# Side-chain replacements in a minibinder against a NadR/Ttd14 AAA domain-containing protein

The target is a NadR/Ttd14 AAA domain-containing protein from Betaproteobacteria.

Target sequence: MCLIGAECTGKTVLAQQLAEMLGGVVVPEQLRDWCATHGRTPQAHEQAALMQAQIHIENQALALMDKGLSAMVFCDTAPLLTAIYSQQYFADSSLLAAAHAHHQRYALTLWLQPDLPWVPDGLQRDGQAVQAAVHQLLVQHLASHAPVVPVSGIGPERLQAARVALAALSPNSRQASQMTG

Starting binder sequence: SEEEFRAAIAAYLRRYIRRLLARLRAAPDGPRAPALRRTAAVLVVIMLLNGPPTDEDREVLREIDEVMA

Predicted complex (target, then binder):
């Protein structure tokens, strides 16, 4: 499954909370480390490599899960968000087709709403205006995917909303199964 | 090249794993420690799948052994 949302929506914290509670693992978002290592945000020509690295790590994590070597996998982001950023910052839509195709593999998408207080975070790309623009692009691009469950609220409410979404899938374990490539 | 791509993946995972280990050292019995241990263990395996073991990979393995002991 994946957690997706604009910056300052708490997806990393929620992914870690779900992994703790359900006995799963988190596939991390590469972008944060990329920015820290390079001292800047990526350019247009660097976006494709970031997306492929995220896909590659997710594929390897899912392969270990299929062999019974890993529990449930919670992806902190999705390639679709990388493609949306490329569209937003560079007017470059070239990554969207591959990102949409990859997105079909998630058993569930948790869509974190931008209803938390906005807090600057180091080498962020975004301010509040860009957060809203990215959210609007998410509205547009997630419309063709299912299941997509919006997650809102603060602190325990966010976690509880995510738990309710997961519980709705658990009675039919085939429907709640981990992504396959 | 494919070798350069995989080396970049391994390098990224080494840095991320070391950040996880730092969090574990700071709070080894904290409420997130079991999940951090599971994630670190899985990511180490992924790191090793992305190329021949390097001296830096062996250093990360030693650091994990110290934290997980």
């Amino acid at each position: 499954m994946c957690l997706i949302g604009a910056e300052c929506t708490g997806k990393t914290v929620l992914a870690q909370q779900l992994a703790e509670m359900l006995g799963g693992v988190v596939v991390p978002e590469q972008l944060r480390d990329w920015c820290a290592t390079h001292g800047r945000t990526p350019q247009a020509h660097e976006q494709a490599a970031l997306m492929q690295a995220q896909i590659h790590i997710e594929n390897q994590a899912l392969a270990l899960m299929d062999k019974g070597l890993s529990a449930m996998v919670f992806c902190d982001t999705a390639p679709l968000l990388t493609a949306i950023y490329s569209q937003q910052y560079f007017a470059d839509s070239s990554l969207l087709a591959a990102a949409h195709a990859h997105h079909q593999r998630y058993a569930l998408t948790l869509w974190l709403q931008p209803d938390l207080p906005w807090v600057p975070d180091g080498l962020q790309r975004d301010g509040q205006a860009v957060q809203a623009a990215v959210h609007q692009l998410l509205v547009q691009h997630l419309a063709s995917h299912a299941p997509v469950v919006p997650v809102s609220g603060i602190g325990p409410e966010r976690l509880q909303a995510a738990r309710v979404a997961l519980a709705a899938l658990s009675p039919n374990s085939r429907q709640a199964s981990q992504m396959t490539g | 090249s494919e070798e350069e791509f995989r080396a970049a993946i391994a390098a990224y995972l080494r840095r991320y794993i070391r950040r996880l280990l730092a969090r574990l050292r700071a709070a080894p019995d904290g409420p997130r420690a079991p999940a951090l241990r599971r994630t670190a263990a899985v990511l180490v395996v992924i790191m090793l799948l992305n190329g021949p073991p390097t001296d830096e990979d062996r250093e990360v393995l030693r650091e994990i052994d110290e934290v997980m002991a």

All structures and outcomes here are computed predictions, and none has been confirmed by experiment.

## Helix 1 and the end of helix 2

The first variant changes binder phenylalanine 5 to valine and asparagine 50 to tryptophan. Phe5, in helix 1, rests against target Gln52, Ala53 and His56, while Asn50, in helix 2, hydrogen-bonds to target His56 and Gln60. With this pair included, the binder is predicted to underperform the incumbent (the best design so far, here the starting sequence). No reliable binding pose emerges. Lost aromatic packing or lost hydrogen bonding could be responsible.

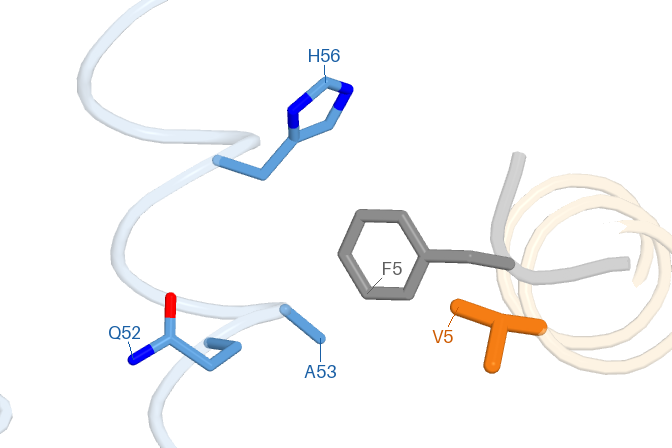
Phenylalanine 5 to valine, overlaid on the incumbent's pose, with the old side chain gray, the new one orange and target Gln52, Ala53 and His56 blue. These views use one predicted model apiece and draw its polar contacts as dashes; the discussion ignores those that don't recur across predictions.

The next variant changes phenylalanine 5 to serine and tyrosine 12 to histidine. Binder Phe5 meets the target helix around Ala53, and Tyr12 lies against target Gln30, Asp33 and Ile57. When introduced together, these replacements impair predicted binding. The binder's placement becomes uncertain, possibly because both new side chains offer less nonpolar surface.

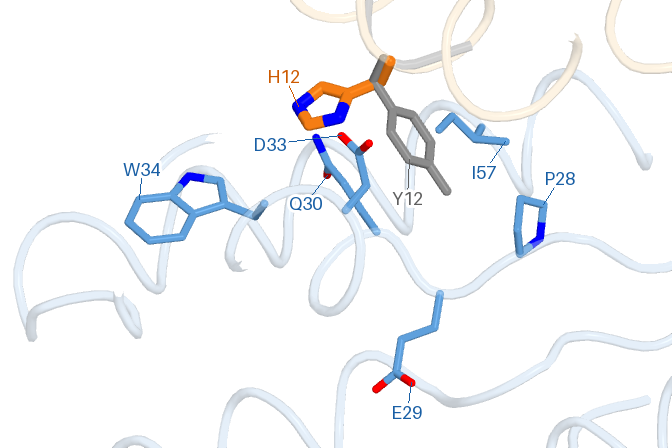
Tyrosine 12 to histidine, overlaid on the incumbent's pose near target Gln30, Asp33 and Ile57.

Arginine 19 to lysine is paired with isoleucine 64 to tyrosine. Binder Arg19 forms a salt bridge with target Asp33, whereas binder Ile64, in helix 3, has no consistent target contact. Compared with the incumbent, this variant shows essentially no change in predicted affinity and is not retained. Lys19 only grazes target Asp33, Tyr64 finds no stable partner, and binder Asn50 loses its hydrogen bonds to target His56 and Gln60. The contacts do not explain why these losses are tolerated.

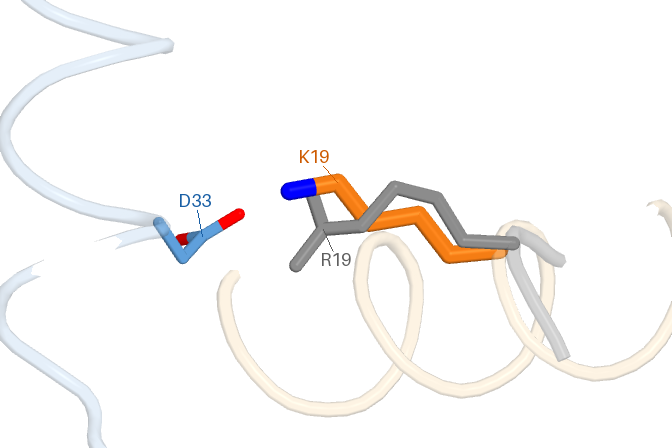
Arginine 19 to lysine, beside target Asp33.

## The nonpolar face of helix 2

Leucine 43 to isoleucine and valine 45 to leucine alter binder residues that touch target Pro28 and Leu64, respectively. As long as both are present, the binder is expected to fall short of the incumbent. The complex cannot be modelled with confidence. Both replacements preserve hydrophobicity, which suggests that side-chain shape matters at one or both sites.

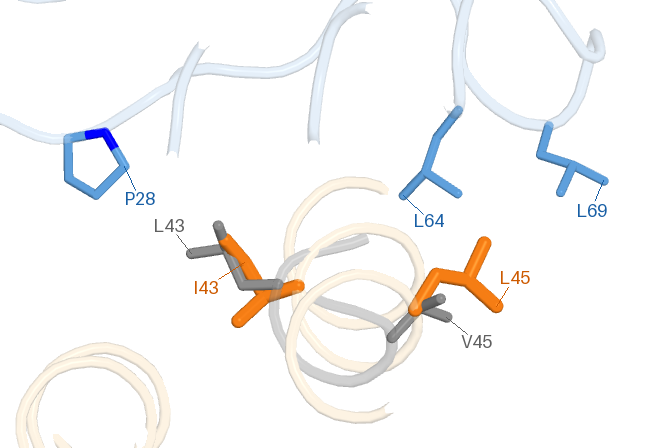
Leucine 43 to isoleucine and valine 45 to leucine, overlaid on the incumbent's pose near target Pro28, Leu64 and Leu69.

Valine 45 to leucine is then made alone, at the binder's contact with target Leu64. Introduced singly, it weakens computed binding. Again there is no dependable pose, so this replacement is harmful even without the change at position 43. Leucine branches farther from the backbone than valine and may fit this site poorly.

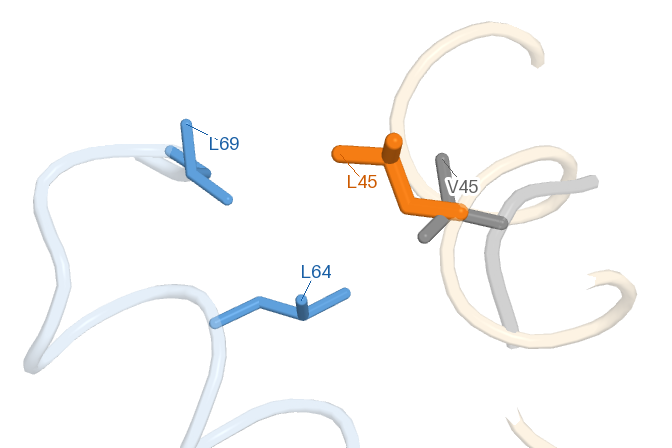
Valine 45 to leucine, overlaid on the incumbent's pose near target Leu64 and Leu69.

Another variant changes isoleucine 46 to glutamate and asparagine 50 to threonine. Binder Ile46 sits against target Gln60, Ala61 and Leu64, beside the hydrogen bonds from binder Asn50 to target His56 and Gln60. Relative to the incumbent, the variant loses predicted affinity. Its binding mode is unresolved. Glutamate may bring charge into a sheltered site, and threonine may be too short to reach the polar partners.

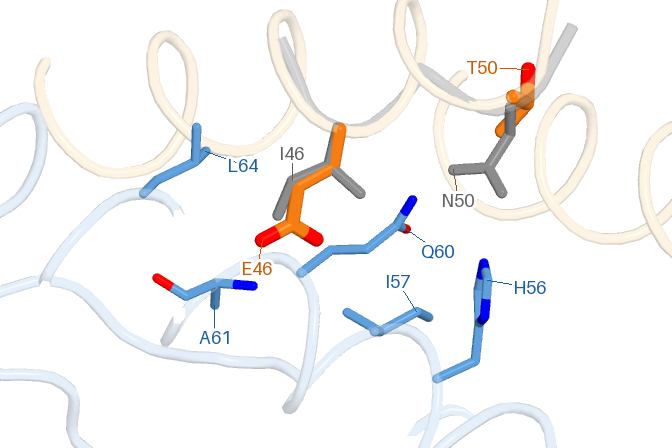
Isoleucine 46 to glutamate and asparagine 50 to threonine, overlaid on the incumbent's pose near target His56, Gln60, Ala61 and Leu64.

## Contacts along helices 1 and 2

Tyrosine 12 to threonine replaces the binder ring that covers target Gln30, Asp33 and Ile57. With threonine here, the binder is predicted to trail the incumbent. No trustworthy pose results. A short, beta-branched residue probably cannot span the same surface, and it is also less suited to a helix.

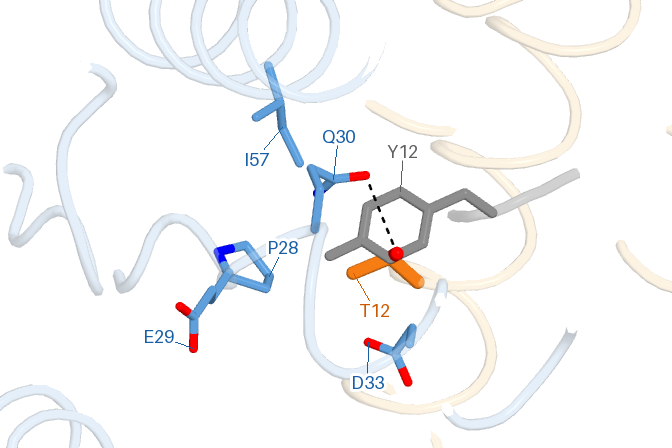
Tyrosine 12 to threonine, with target Gln30, Asp33 and Ile57.

Leucine 13 to tryptophan accompanies proline 31 to tyrosine. Binder Leu13 lightly touches target Ile57, and Pro31, in a binder loop, just reaches target Glu20. Introducing the pair impairs modelled binding. The new contacts cannot be assigned, but tryptophan might crowd the interface, or removing proline might loosen the loop.

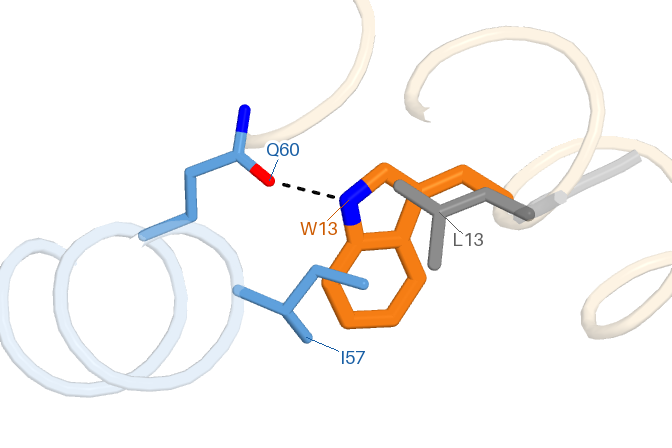
Leucine 13 to tryptophan, with target Ile57 and Gln60.

Alanine 35 to arginine changes a helix 2 residue lying against target Glu20. In comparison to the incumbent, this binder shows a loss of computed affinity. Its orientation on the target is uncertain. Although arginine could in principle pair with the glutamate, the helices may approach too closely to accommodate it.

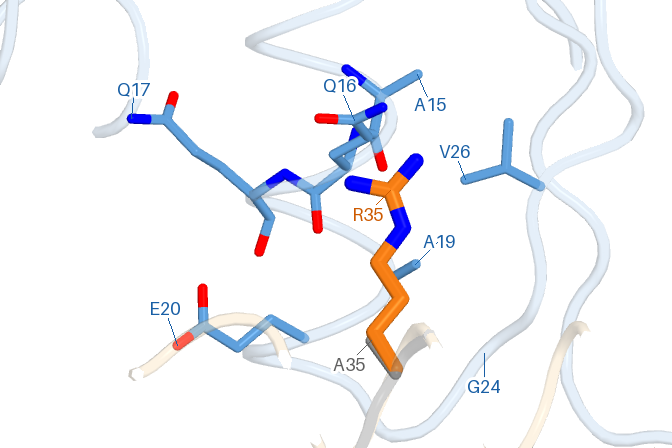
Alanine 35 to arginine, overlaid on the incumbent's pose near target Gln16, Ala19 and Glu20.

Tyrosine 12 to leucine is combined with valine 45 to tryptophan. Binder Tyr12 contacts target Gln30, Asp33 and Ile57, and binder Val45 contacts target Leu64. While it carries both, the binder is expected to bind less well than the incumbent. No clear pose is obtained. Either ring loss at position 12 or bulk at position 45 could account for this.

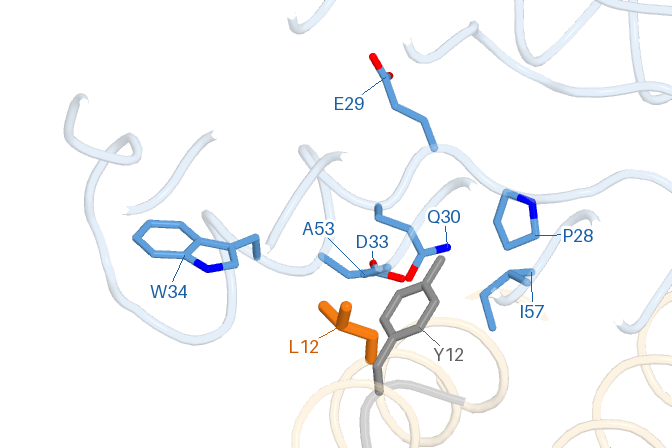
Tyrosine 12 to leucine, with target Gln30, Asp33 and Ile57.

Phenylalanine 5 to tryptophan enlarges the binder ring facing target Gln52, Ala53 and His56. When introduced alone, it reduces predicted binding. The binder cannot be placed reliably, suggesting that aromatic character is insufficient and that the ring must also have a suitable size.

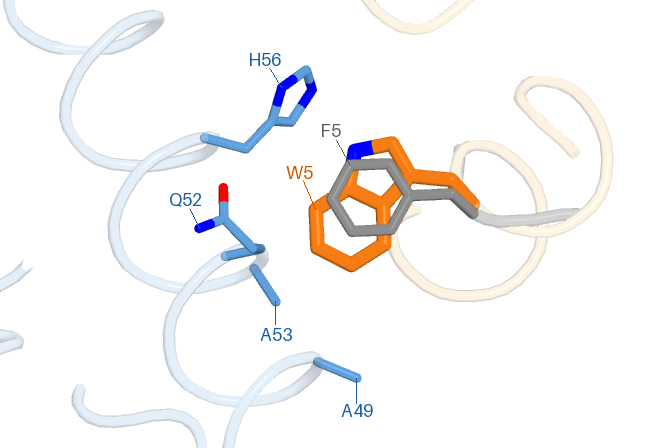
Phenylalanine 5 to tryptophan, overlaid on the incumbent's pose near target Ala49, Gln52, Ala53 and His56.

Tyrosine 16 to glutamine replaces the helix 1 ring resting on target Pro28. Against the incumbent, the variant shows lower modelled affinity. Its interface is poorly defined. Aromatic rings often stack well against proline, and a flexible amide is probably a poor substitute.

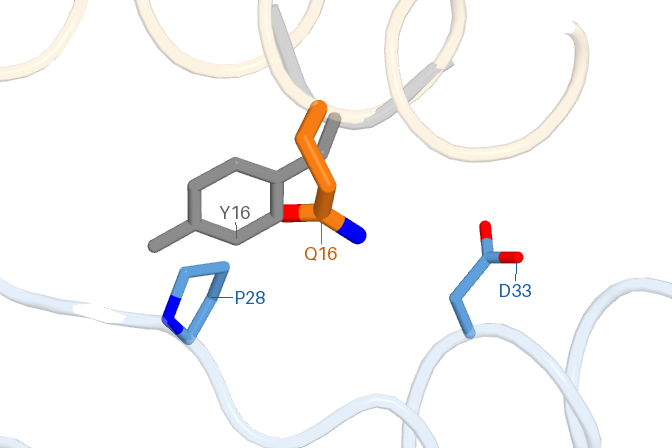
Tyrosine 16 to glutamine, overlaid on the incumbent's pose near target Pro28 and Asp33.

Phenylalanine 5 to glutamine puts a polar side chain where the binder's ring meets target Gln52, Ala53 and His56. With this replacement included, the binder is predicted to underperform the incumbent. There is no convincing pose. Together with the tryptophan result, this suggests that the patch prefers a flat, nonpolar group of phenylalanine's size.

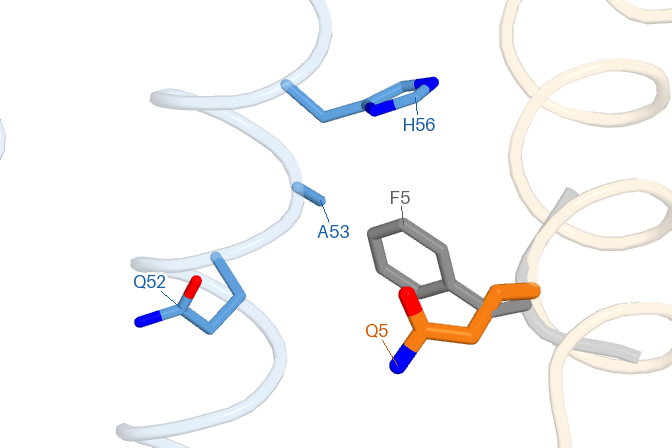
Phenylalanine 5 to glutamine, overlaid on the incumbent's pose near target Gln52, Ala53 and His56.

Leucine 13 to methionine is paired with threonine 39 to tyrosine. Binder Leu13 brushes target Ile57, while Thr39 in helix 2 hydrogen-bonds to the backbone of Val26 in a target strand. Introduced together, they impair computed binding. The pose is again uncertain. Tyrosine probably cannot place its hydroxyl where threonine does, although an effect of methionine is not excluded.

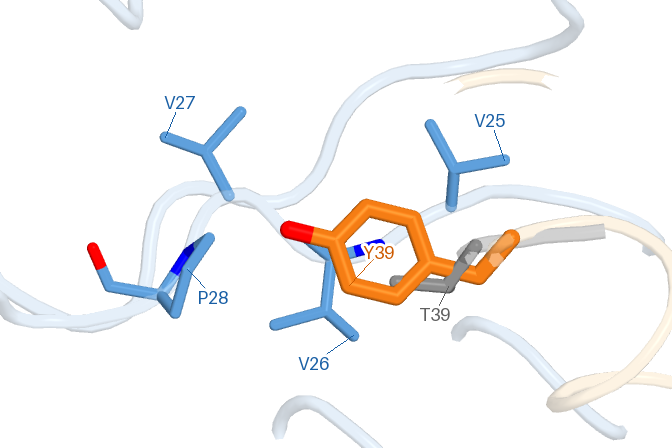
Threonine 39 to tyrosine, overlaid on the incumbent's pose near target Val25, Val26, Val27 and Pro28.

Asparagine 50 to glutamine lengthens the binder side chain that hydrogen-bonds to target His56 and Gln60. Compared with the incumbent, still the starting design, this variant shows a large gain in predicted affinity and becomes the new incumbent. Gln50 bonds to the same partners, so their identity does not explain the gain. The extra methylene may let the amide reach them with better geometry.

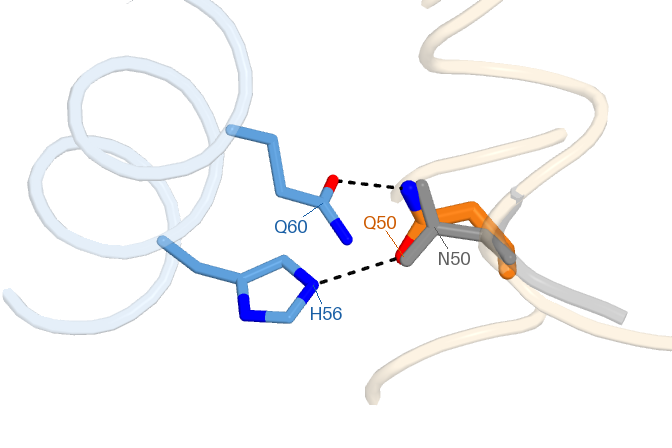
Asparagine 50 to glutamine, with target His56 and Gln60.

## Positions facing target Pro28, Leu64 and Asp33

Tyrosine 16 to methionine, made in the Gln50 binder, exchanges the ring on target Pro28 for a flexible nonpolar chain. As long as methionine is present, the binder is expected to lag behind the incumbent, so Tyr16 stays. The variant adopts a different pose, with Met16 against target Pro147 and Val149. As with glutamine at this position, the result suggests that the ring helps hold the binder at its original site.

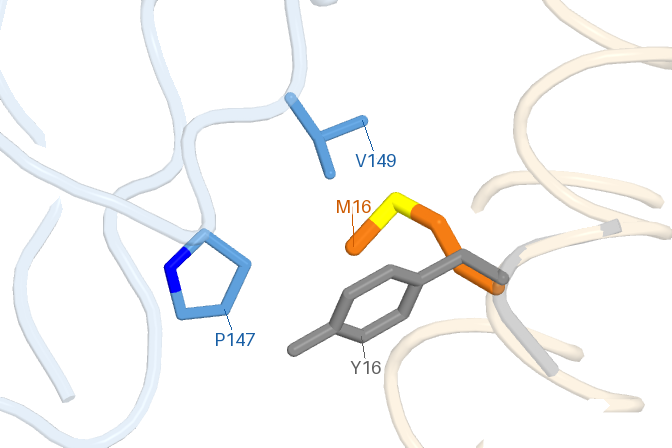
Tyrosine 16 to methionine, with the old binder overlaid on the new pose near target Pro147 and Val149.

Valine 45 to glutamate places a charged residue at the binder's contact with target Leu64. When introduced into the incumbent, it improves predicted binding and is carried forward. Glu45 still lies against target Leu64 and gains no salt bridge, so the contacts leave the benefit unexplained. Its unbranched stem may fit where leucine and tryptophan do not, leaving the charge in solvent, although those replacements were made in the Asn50 binder.

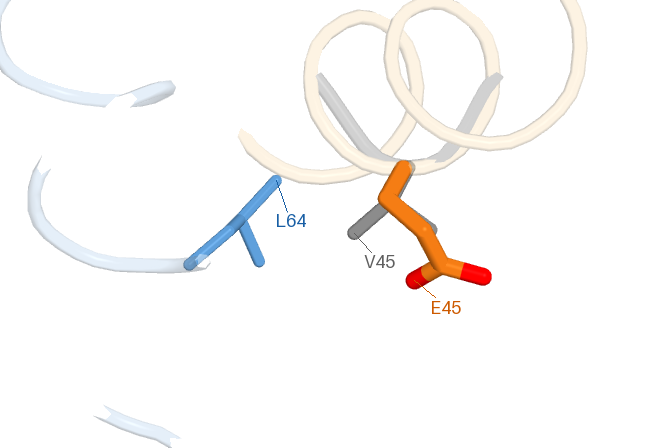
Valine 45 to glutamate, beside target Leu64.

Alanine 8 to glycine is combined with arginine 19 to lysine. Binder Ala8 has no persistent target contact, while Arg19 lies against target Asp33 and forms a salt bridge with it. Compared with the incumbent, the variant gains predicted affinity, and both replacements are kept. Gly8 likewise has no regular partner, and Lys19 only skims target Asp33. These contacts do not explain the improvement, and neither replacement is tested alone.

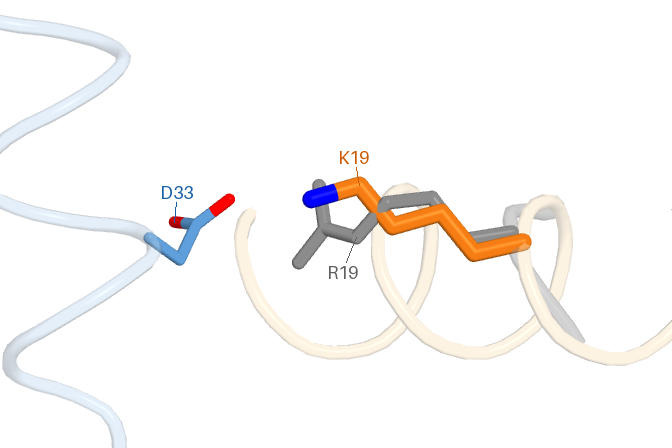
Arginine 19 to lysine, shown with target Asp33.

## The whole interface

The best design overall is predicted to bind far better than the start. It carries alanine 8 to glycine, arginine 19 to lysine, valine 45 to glutamate and asparagine 50 to glutamine.

Final binder sequence: SEEEFRAGIAAYLRRYIRKLLARLRAAPDGPRAPALRRTAAVLVEIMLLQGPPTDEDREVLREIDEVMA

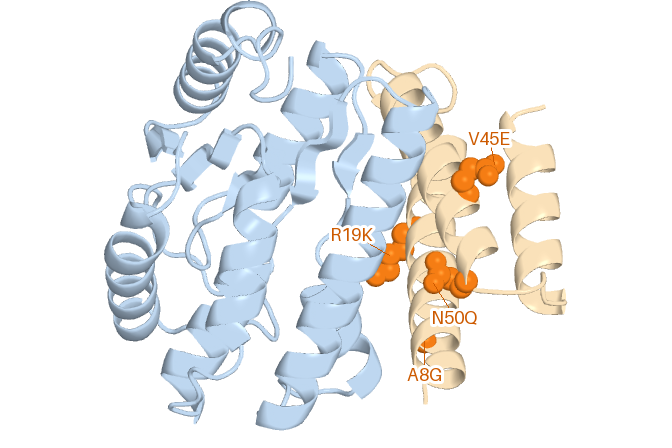
The final complex, with the target pale blue, the binder pale orange and side chains that differ from the start as orange spheres.

On binder helix 1, the predictions favor an aromatic face: Phe5 against target Gln52, Ala53 and His56, Tyr12 across target Gln30, Asp33 and Ile57, and Tyr16 on target Pro28. Binder Ile9 adds nonpolar packing and Arg15 forms a salt bridge with target Asp33, though neither is varied. The salt bridge from binder position 19 appears dispensable.

On helix 2, the clearest preference is for glutamine at position 50, bonding to target His56 and Gln60. Glutamate is favored at position 45 beside target Leu64, as is a small residue at position 35 beside target Ala19 and Glu20. Paired replacements give weaker support for keeping the hydrogen-bonding Thr39 and the nonpolar Leu43 and Ile46 of the binder. Binder Arg38, also unvaried, bonds to the target backbone at Ala19, Gly23 and Gly24.

The predictions disfavor removing the helix 1 rings at binder positions 5, 12 and 16, enlarging Phe5 to tryptophan, and placing arginine at position 35 or leucine at position 45.